User: The target is a CopY family transcriptional regulator from Streptomyces: MRRLGELEAEIMERLWGWGRPATARDVLADLNKTRPLAYSTVKTVADILHRKGVLRRAKNGRAWVYEPTLTRQEYTAALMQDALGSNPDPAGALMSFVEQMSSADVDALRSALRSAKRRAGP

The starting binder is a nanobody: EVQLVESGGGLVQPGRSLTLSCAASGSISRFSVMGWYRQAPGKQRELVAAIGGSGTNYADSVKGRFTISRDNAKNSIYLQMNSLRPEDTALYYCARVNFADDMTDYWGQGTQVTVSS

Co-folded model of the target and the binder:
Amino acid sequence: MRRLGELEAEIMERLWGWGRPATARDVLADLNKTRPLAYSTVKTVADILHRKGVLRRAKNGRAWVYEPTLTRQEYTAALMQDALGSNPDPAGALMSFVEQMSSADVDALRSALRSAKRRAGP
Amino acid sequence: EVQLVESGGGLVQPGRSLTLSCAASGSISRFSVMGWYRQAPGKQRELVAAIGGSGTNYADSVKGRFTISRDNAKNSIYLQMNSLRPEDTALYYCARVNFADDMTDYWGQGTQVTVSS
Repeated sequence: MRRLGELEAEIMERLWGWGRPATARDVLADLNKTRPLAYSTVKTVADILHRKGVLRRAKNGRAWVYEPTLTRQEYTAALMQDALGSNPDPAGALMSFVEQMSSADVDALRSALRSAKRRAGP
Repeated sequence: EVQLVESGGGLVQPGRSLTLSCAASGSISRFSVMGWYRQAPGKQRELVAAIGGSGTNYADSVKGRFTISRDNAKNSIYLQMNSLRPEDTALYYCARVNFADDMTDYWGQGTQVTVSS
């Protein structure tokens, strides 16, 4: 499975939720409400996310501030594309996925497909 | 099946500029994060620049000198490289940015940039 590791995901969820640049210390302070972590651990993982292109960083004074380069929706879509692209029968996978959806999710999918078809042209 | 084709590389003197282009044969979707990677001889491939819906990201070594951009209508991304240095010498690839550890999508042969006096 191709997804973020546990700490990577916890960092990203906070940055996505805050919607503003934050330091590794800001993230640490919030994570420490639920479990103890070292600053060096959070900083190292944030820098890994930066090297992967998932976070951008800039200096603010003496500290790095981090901000996502993608939305949560873009991340989810990339995971879906990877799963579909690794399947030798993508049409079969899509059929199975749709068969397991709730009626509300099916309605959302129909709406998304109509929007995508309109953008594809005349 | 999307295919990515890099172009615009060459041999240039230090301090000069190049623009790399990456054309896709299918939709690269404005919902995907695209990037430029480079690999110098004997080194691991590294992300140089990325562009997604929330903005751009640059490796520290190229920040202020390189600019990534995308044109969704042409299914293309670009890398403007200014103030080129010998350490920028590498084979340059474009790809979708992959979020799994050490994973990147397959891409073509890349385009060679050589910066030499």

Where does it sit?

Expert: It covers a largely helical patch around target residues His50 to Arg57 and Thr69 to Ala78. The binder's Phe99, in CDR3, rests among the target's Val54, Leu70, Tyr75 and Ala78, while CDR2 meets the backbone of target Thr69. Numbering is sequential along each chain, with no antibody scheme. All structures and outcomes here are computational predictions, untested by experiment.

User: What happens on changing the binder's threonine 56 to isoleucine and alanine 100 to glycine?

Expert: Computed binding goes up, and this mutant becomes the parent, the design that further changes build on. Position 56 only grazes the target either way. Ala100 lay against target Arg2, whereas Gly100 makes backbone hydrogen bonds with target Arg2, Arg3 and Lys52. Glycine's flexibility may allow this, but neither change is isolated.

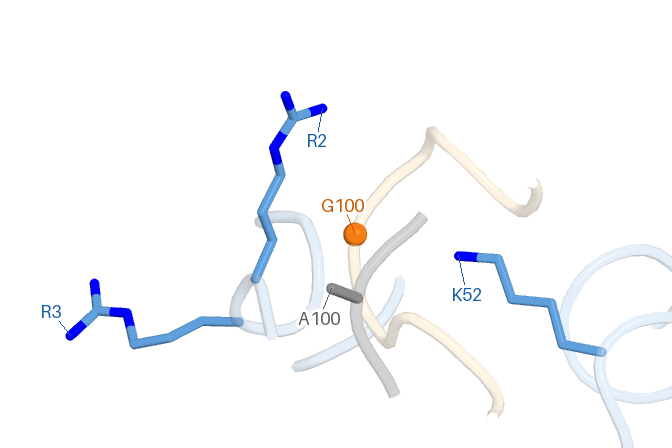
Alanine 100 to glycine, with the old side chain gray, the new residue orange, and target Arg2, Arg3 and Lys52 blue. Here and below, any dashes link polar atoms that lie close in one sampled model; only those that persist from model to model count as bonds in the text.

User: And valine 33 to alanine with phenylalanine 99 to tryptophan?

Expert: Computed binding goes down sharply, with no reliable placement on the target. Both original residues touch target Leu70. Alanine may leave a gap, and tryptophan may crowd the hydrophobic pocket.

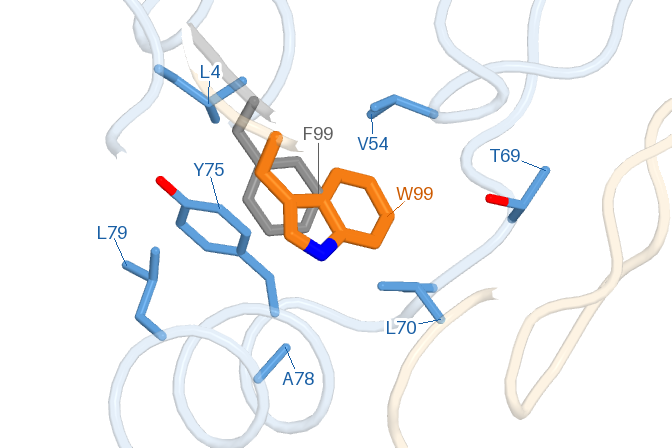
Phenylalanine 99 to tryptophan, near target Val54, Leu70 and Tyr75.

User: What about arginine 30 to serine and serine 54 to glycine?

Expert: There is a large fall in computed binding, and the pose becomes uncertain. Arg30 hardly reaches the target, but Ser54 hydrogen bonds to target Thr69 and Glu74, so losing its hydroxyl may matter.

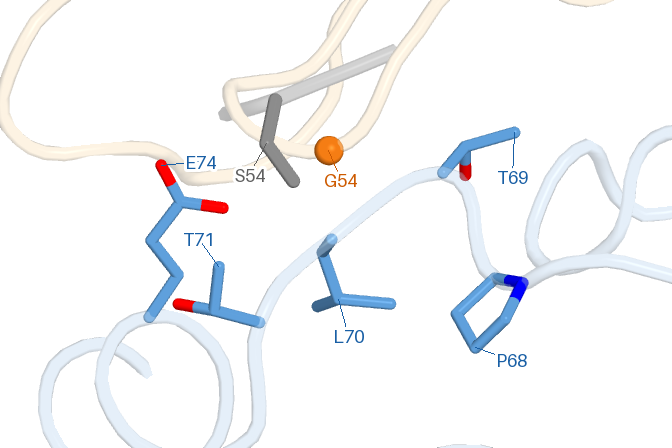
Serine 54 to glycine, beside target Thr69 and Glu74.

User: Serine 29 to valine with arginine 96 to phenylalanine?

Expert: Computed binding goes down. Val29 still touches target Gln81 but loses serine's hydrogen bond to it. Phe96 gives up arginine's salt bridge to target Asp82 and finds no lasting contact. Either polar loss could be responsible.

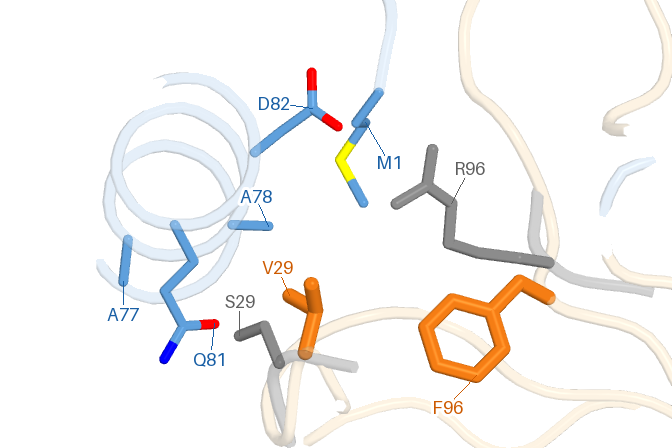
Serine 29 to valine and arginine 96 to phenylalanine, near target Gln81 and Asp82.

User: Suppose serine 54 to glycine comes with valine 97 to alanine?

Expert: That pair lowers computed binding. Ala97 keeps valine's contact with target Lys52, but Gly54 loses the hydrogen bonds to target Thr69 and Glu74, the likelier cause.

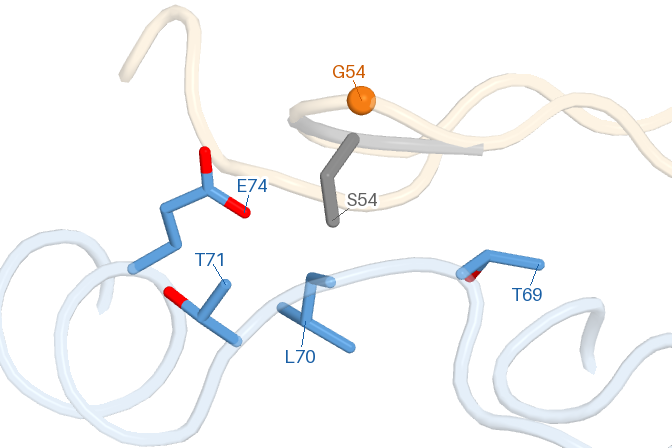
Serine 54 to glycine, with target Thr69, Leu70 and Glu74.

User: How about glycine 53 to asparagine and aspartate 105 to serine?

Expert: Computed binding drops steeply, leaving no dependable pose. In the parent, binder Gly53 pairs backbones with target Thr69, and Asp105 just brushes target Met1. These contacts don't reveal the cause.

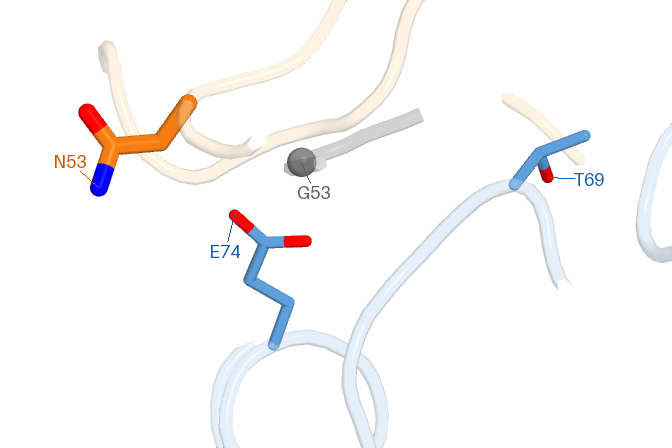
Glycine 53 to asparagine, near target Thr69 and Glu74.

User: Valine 33 to serine with serine 54 to glycine?

Expert: Computed binding goes far down, and the complex is poorly defined. The mutant removes both a nonpolar contact with target Gly53 and Leu70 and the hydroxyl reaching target Glu74, losses that may compound.

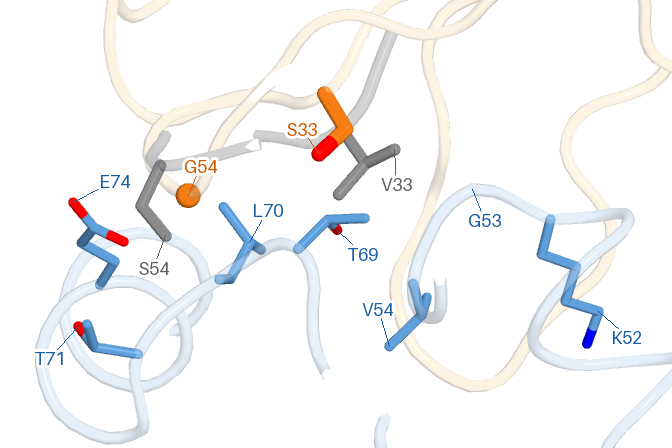
Valine 33 to serine and serine 54 to glycine, near target Gly53, Leu70 and Glu74.

User: What of phenylalanine 31 to arginine and aspartate 101 to tyrosine?

Expert: They send computed binding sharply down, without a credible pose. Phe31 lies against target Glu74 and Ala77, while Asp101 scarcely meets target Lys52. Arginine may be a poor substitute for a flat ring on that helix.

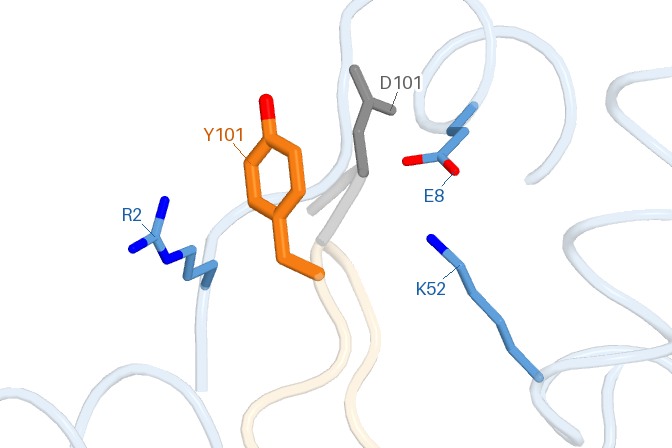
Aspartate 101 to tyrosine, near target Arg2, Glu8 and Lys52.

User: Asparagine 98 to glutamate with aspartate 105 to valine?

Expert: Computed binding falls a long way, and placement is unreliable. Asp105 is peripheral, but Asn98 hydrogen bonds to the backbone of target Arg2. Glutamate cannot donate a side-chain hydrogen bond, which may contribute.

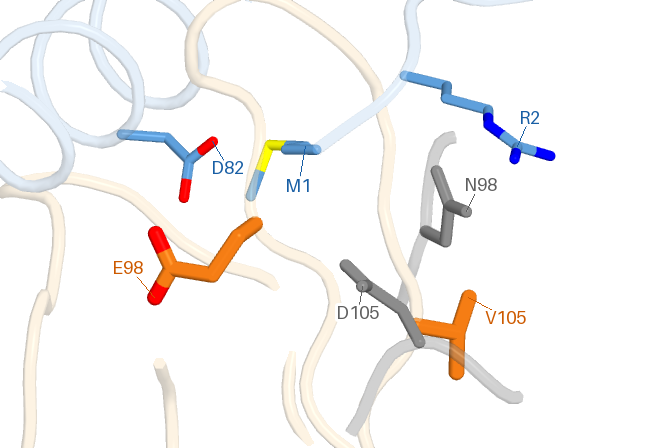
Asparagine 98 to glutamate and aspartate 105 to valine, overlaid on the parent's pose near target Met1, Arg2 and Asp82.

User: And serine 29 to asparagine with glycine 55 to lysine?

Expert: Computed binding goes down greatly. Asn29 loses the hydrogen bond to target Gln81. Lys55 keeps the backbone bond to target Thr69 and gains a salt bridge with target Glu67, but approaches the target's positive Arg56, while binder Ser54 loses hydrogen bonds. Repulsion and loop distortion may outweigh the gain.

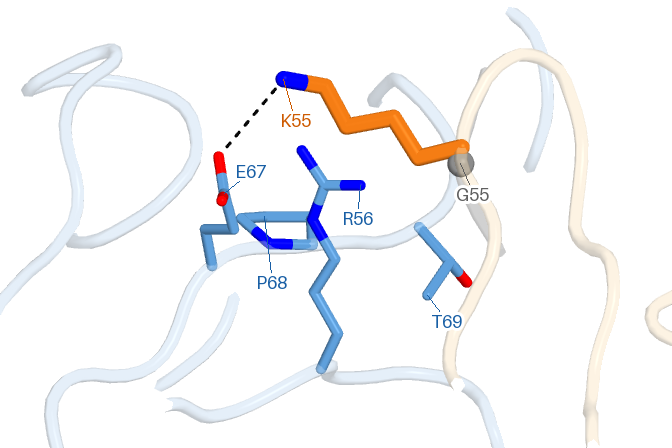
Glycine 55 to lysine, near target Arg56, Glu67 and Thr69.

User: Glycine 100 to alanine with aspartate 105 to leucine?

Expert: Computed binding goes up sharply, making this mutant the parent. Ala100 trades glycine's backbone bonds for packing against target Asp82 and Ala83. Leu105 rests against target Lys52, whereas aspartate only brushed target Met1. Binder Asn98 and Phe99 also gain contacts with target Asp82, suggesting that CDR3 settles differently, though neither change can take sole credit.

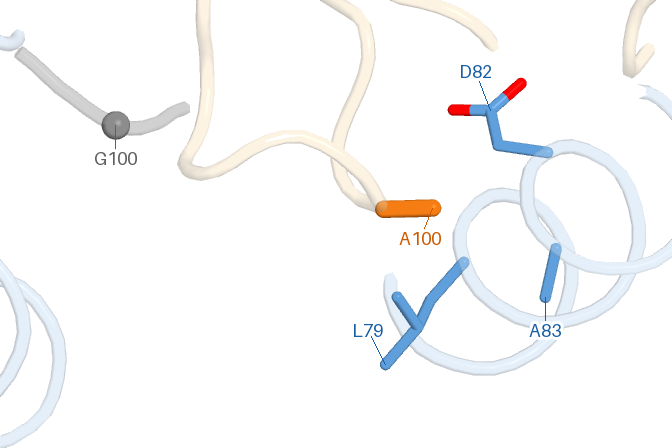
Glycine 100 to alanine, with the old binder overlaid on the new pose near target Leu79, Asp82 and Ala83.

User: What about glycine 53 to arginine and phenylalanine 99 to isoleucine?

Expert: A steep drop in computed binding follows. Arg53 keeps the backbone bond to target Thr69 and touches target Glu74. Ile99 loses target Val54, Leu70 and Ala78, so it probably underfills the pocket.

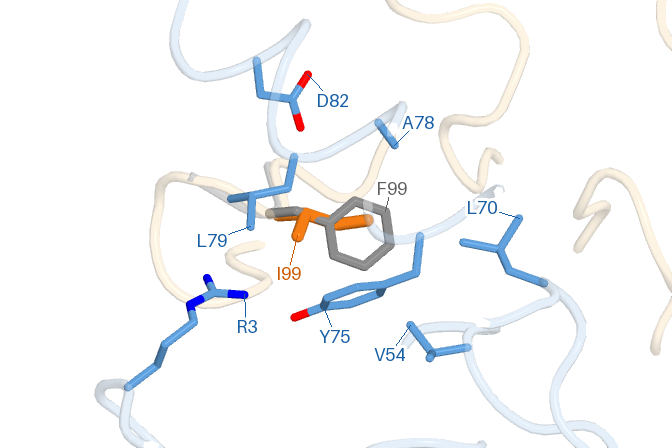
Phenylalanine 99 to isoleucine, among target Val54, Leu70, Tyr75 and Leu79.

User: Phenylalanine 31 to valine with glycine 55 to aspartate?

Expert: Computed binding goes far down, and no trustworthy pose emerges. Valine offers less surface to target Glu74 and Ala77, and aspartate may disturb the turn bonded to target Thr69.

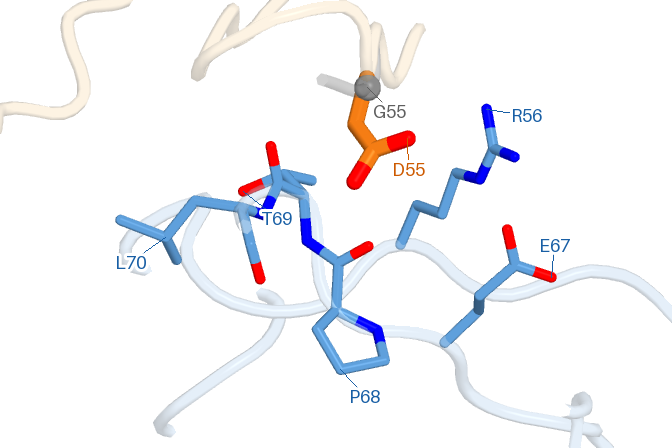
Glycine 55 to aspartate, overlaid on the parent's pose near target Arg56, Glu67 and Thr69.

User: How do serine 32 to threonine and serine 54 to leucine fare?

Expert: They cut computed binding heavily. Position 32 stays marginal. Leu54 lies against target Thr69, Leu70 and Thr71, which apparently cannot replace serine's side-chain hydrogen bonds to target Thr69 and Glu74.

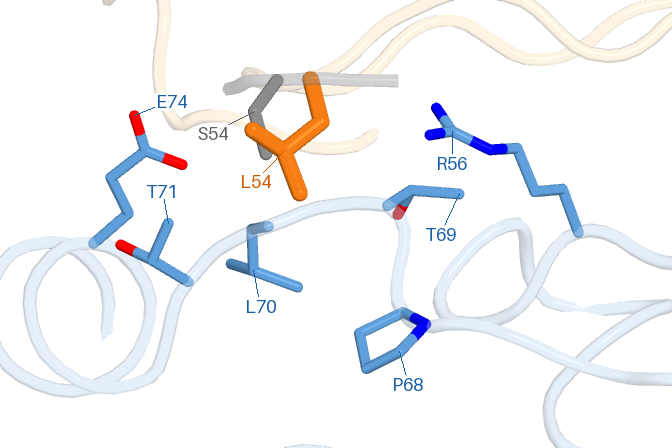
Serine 54 to leucine, beside target Thr69, Leu70, Thr71 and Glu74.

User: Arginine 30 to tyrosine with phenylalanine 99 to tyrosine?

Expert: Computed binding goes down by a wide margin. Neither residue at 30 holds a stable contact. Tyr99 keeps most pocket contacts but loses target Val54, and its hydroxyl may suit those nonpolar surroundings poorly.

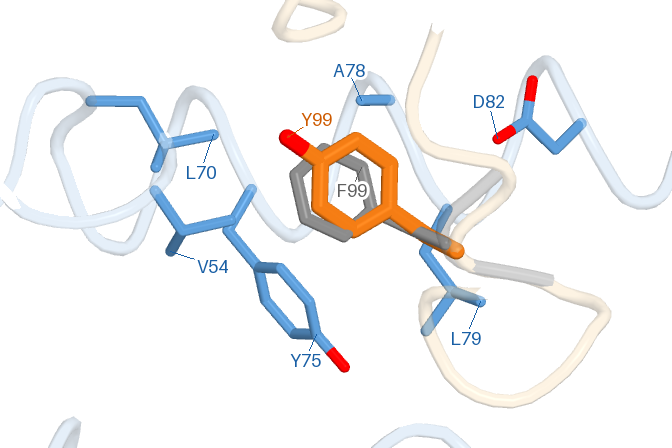
Phenylalanine 99 to tyrosine, among target Val54, Leu70 and Tyr75.

User: And alanine 50 to asparagine with glycine 53 to phenylalanine?

Expert: Computed binding holds about level, so the parent stays. Asn50 adds hydrogen bonds to the backbone of target His50 and Arg51. Phe53 keeps the bond to target Thr69 and adds packing on target Leu70 and Glu74. Contacts lost by binder Val33 and Ser54 may offset these gains.

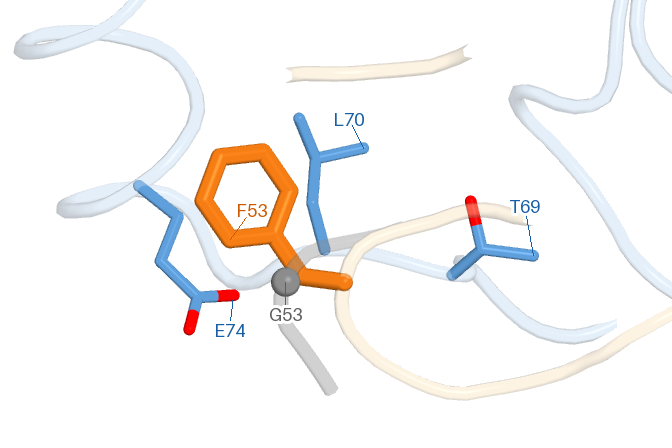
Glycine 53 to phenylalanine, near target Thr69, Leu70 and Glu74.

User: Serine 29 to tyrosine with phenylalanine 99 to tyrosine?

Expert: Computed binding goes down. Tyr29 extends its reach to target Glu74 and Ala77, but binder Phe31 loses that alanine. Tyr99 again misses target Val54, a plausible cause.

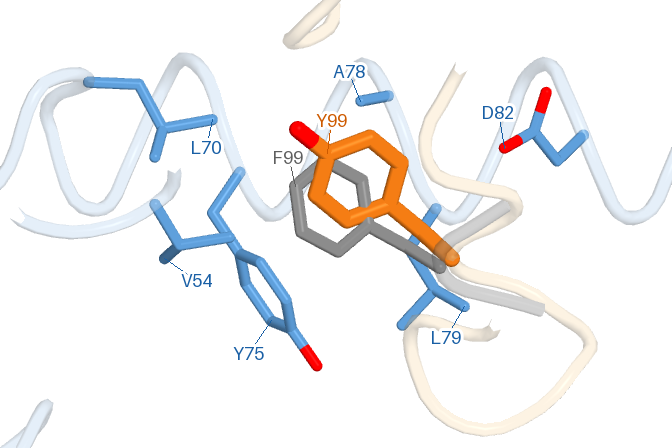
Phenylalanine 99 to tyrosine, with target Val54, Ala78 and Leu79.

User: What about serine 27 to arginine and serine 54 to glutamate?

Expert: Computed binding falls sharply, with no convincing pose. The parent's Ser27 hydrogen bonds to target Gln81, and its Ser54 to target Thr69 and Glu74. Both replacements are much longer, and Glu74 may repel the new glutamate.

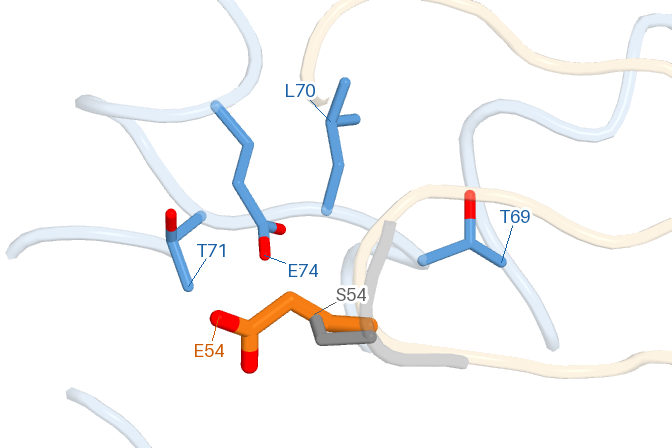
Serine 54 to glutamate, overlaid on the parent's pose near target Thr69 and Glu74.

User: Which design ranks highest?

Expert: The one carrying threonine 56 to isoleucine and aspartate 105 to leucine, with position 100 back at alanine. Its computed binding is far above the start's, and its modelled interface is confident.

Its sequence is: EVQLVESGGGLVQPGRSLTLSCAASGSISRFSVMGWYRQAPGKQRELVAAIGGSGINYADSVKGRFTISRDNAKNSIYLQMNSLRPEDTALYYCARVNFADDMTLYWGQGTQVTVSS

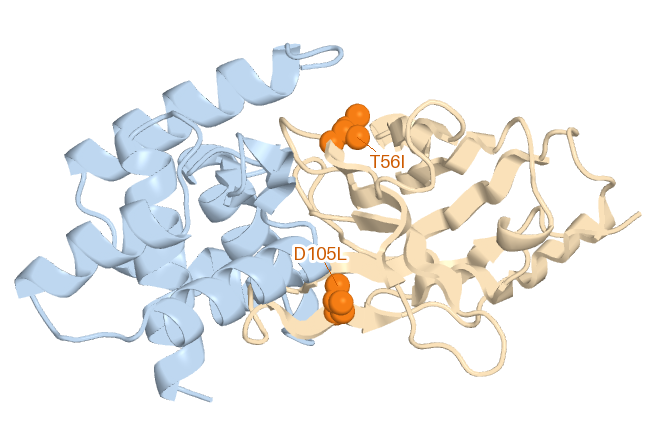
The final complex, with the target pale blue, the binder pale orange and side chains differing from the start as orange spheres.

User: What does this target want from a binder?

Expert: The changes come in pairs, so single-position preferences are inferences. The predictions favor phenylalanine at binder position 99, filling the pocket of target Val54, Leu70, Tyr75, Ala78 and Leu79, with nonpolar support from binder Val33 and Phe31. In CDR2, they favor backbone pairing with target Thr69, a small hydroxyl at 54 for target Glu74, and glycine at 55. Position 53 can take phenylalanine, at least alongside Asn50.

They also favor binder Ser27 and Ser29 beside target Gln81, Arg96 opposite target Asp82, and Ala100 together with Leu105, which meets target Lys52. They disfavor resizing the ring at 99 or adding a hydroxyl to it, shrinking Val33, replacing Phe31 or Ser54, and putting a charge at 55.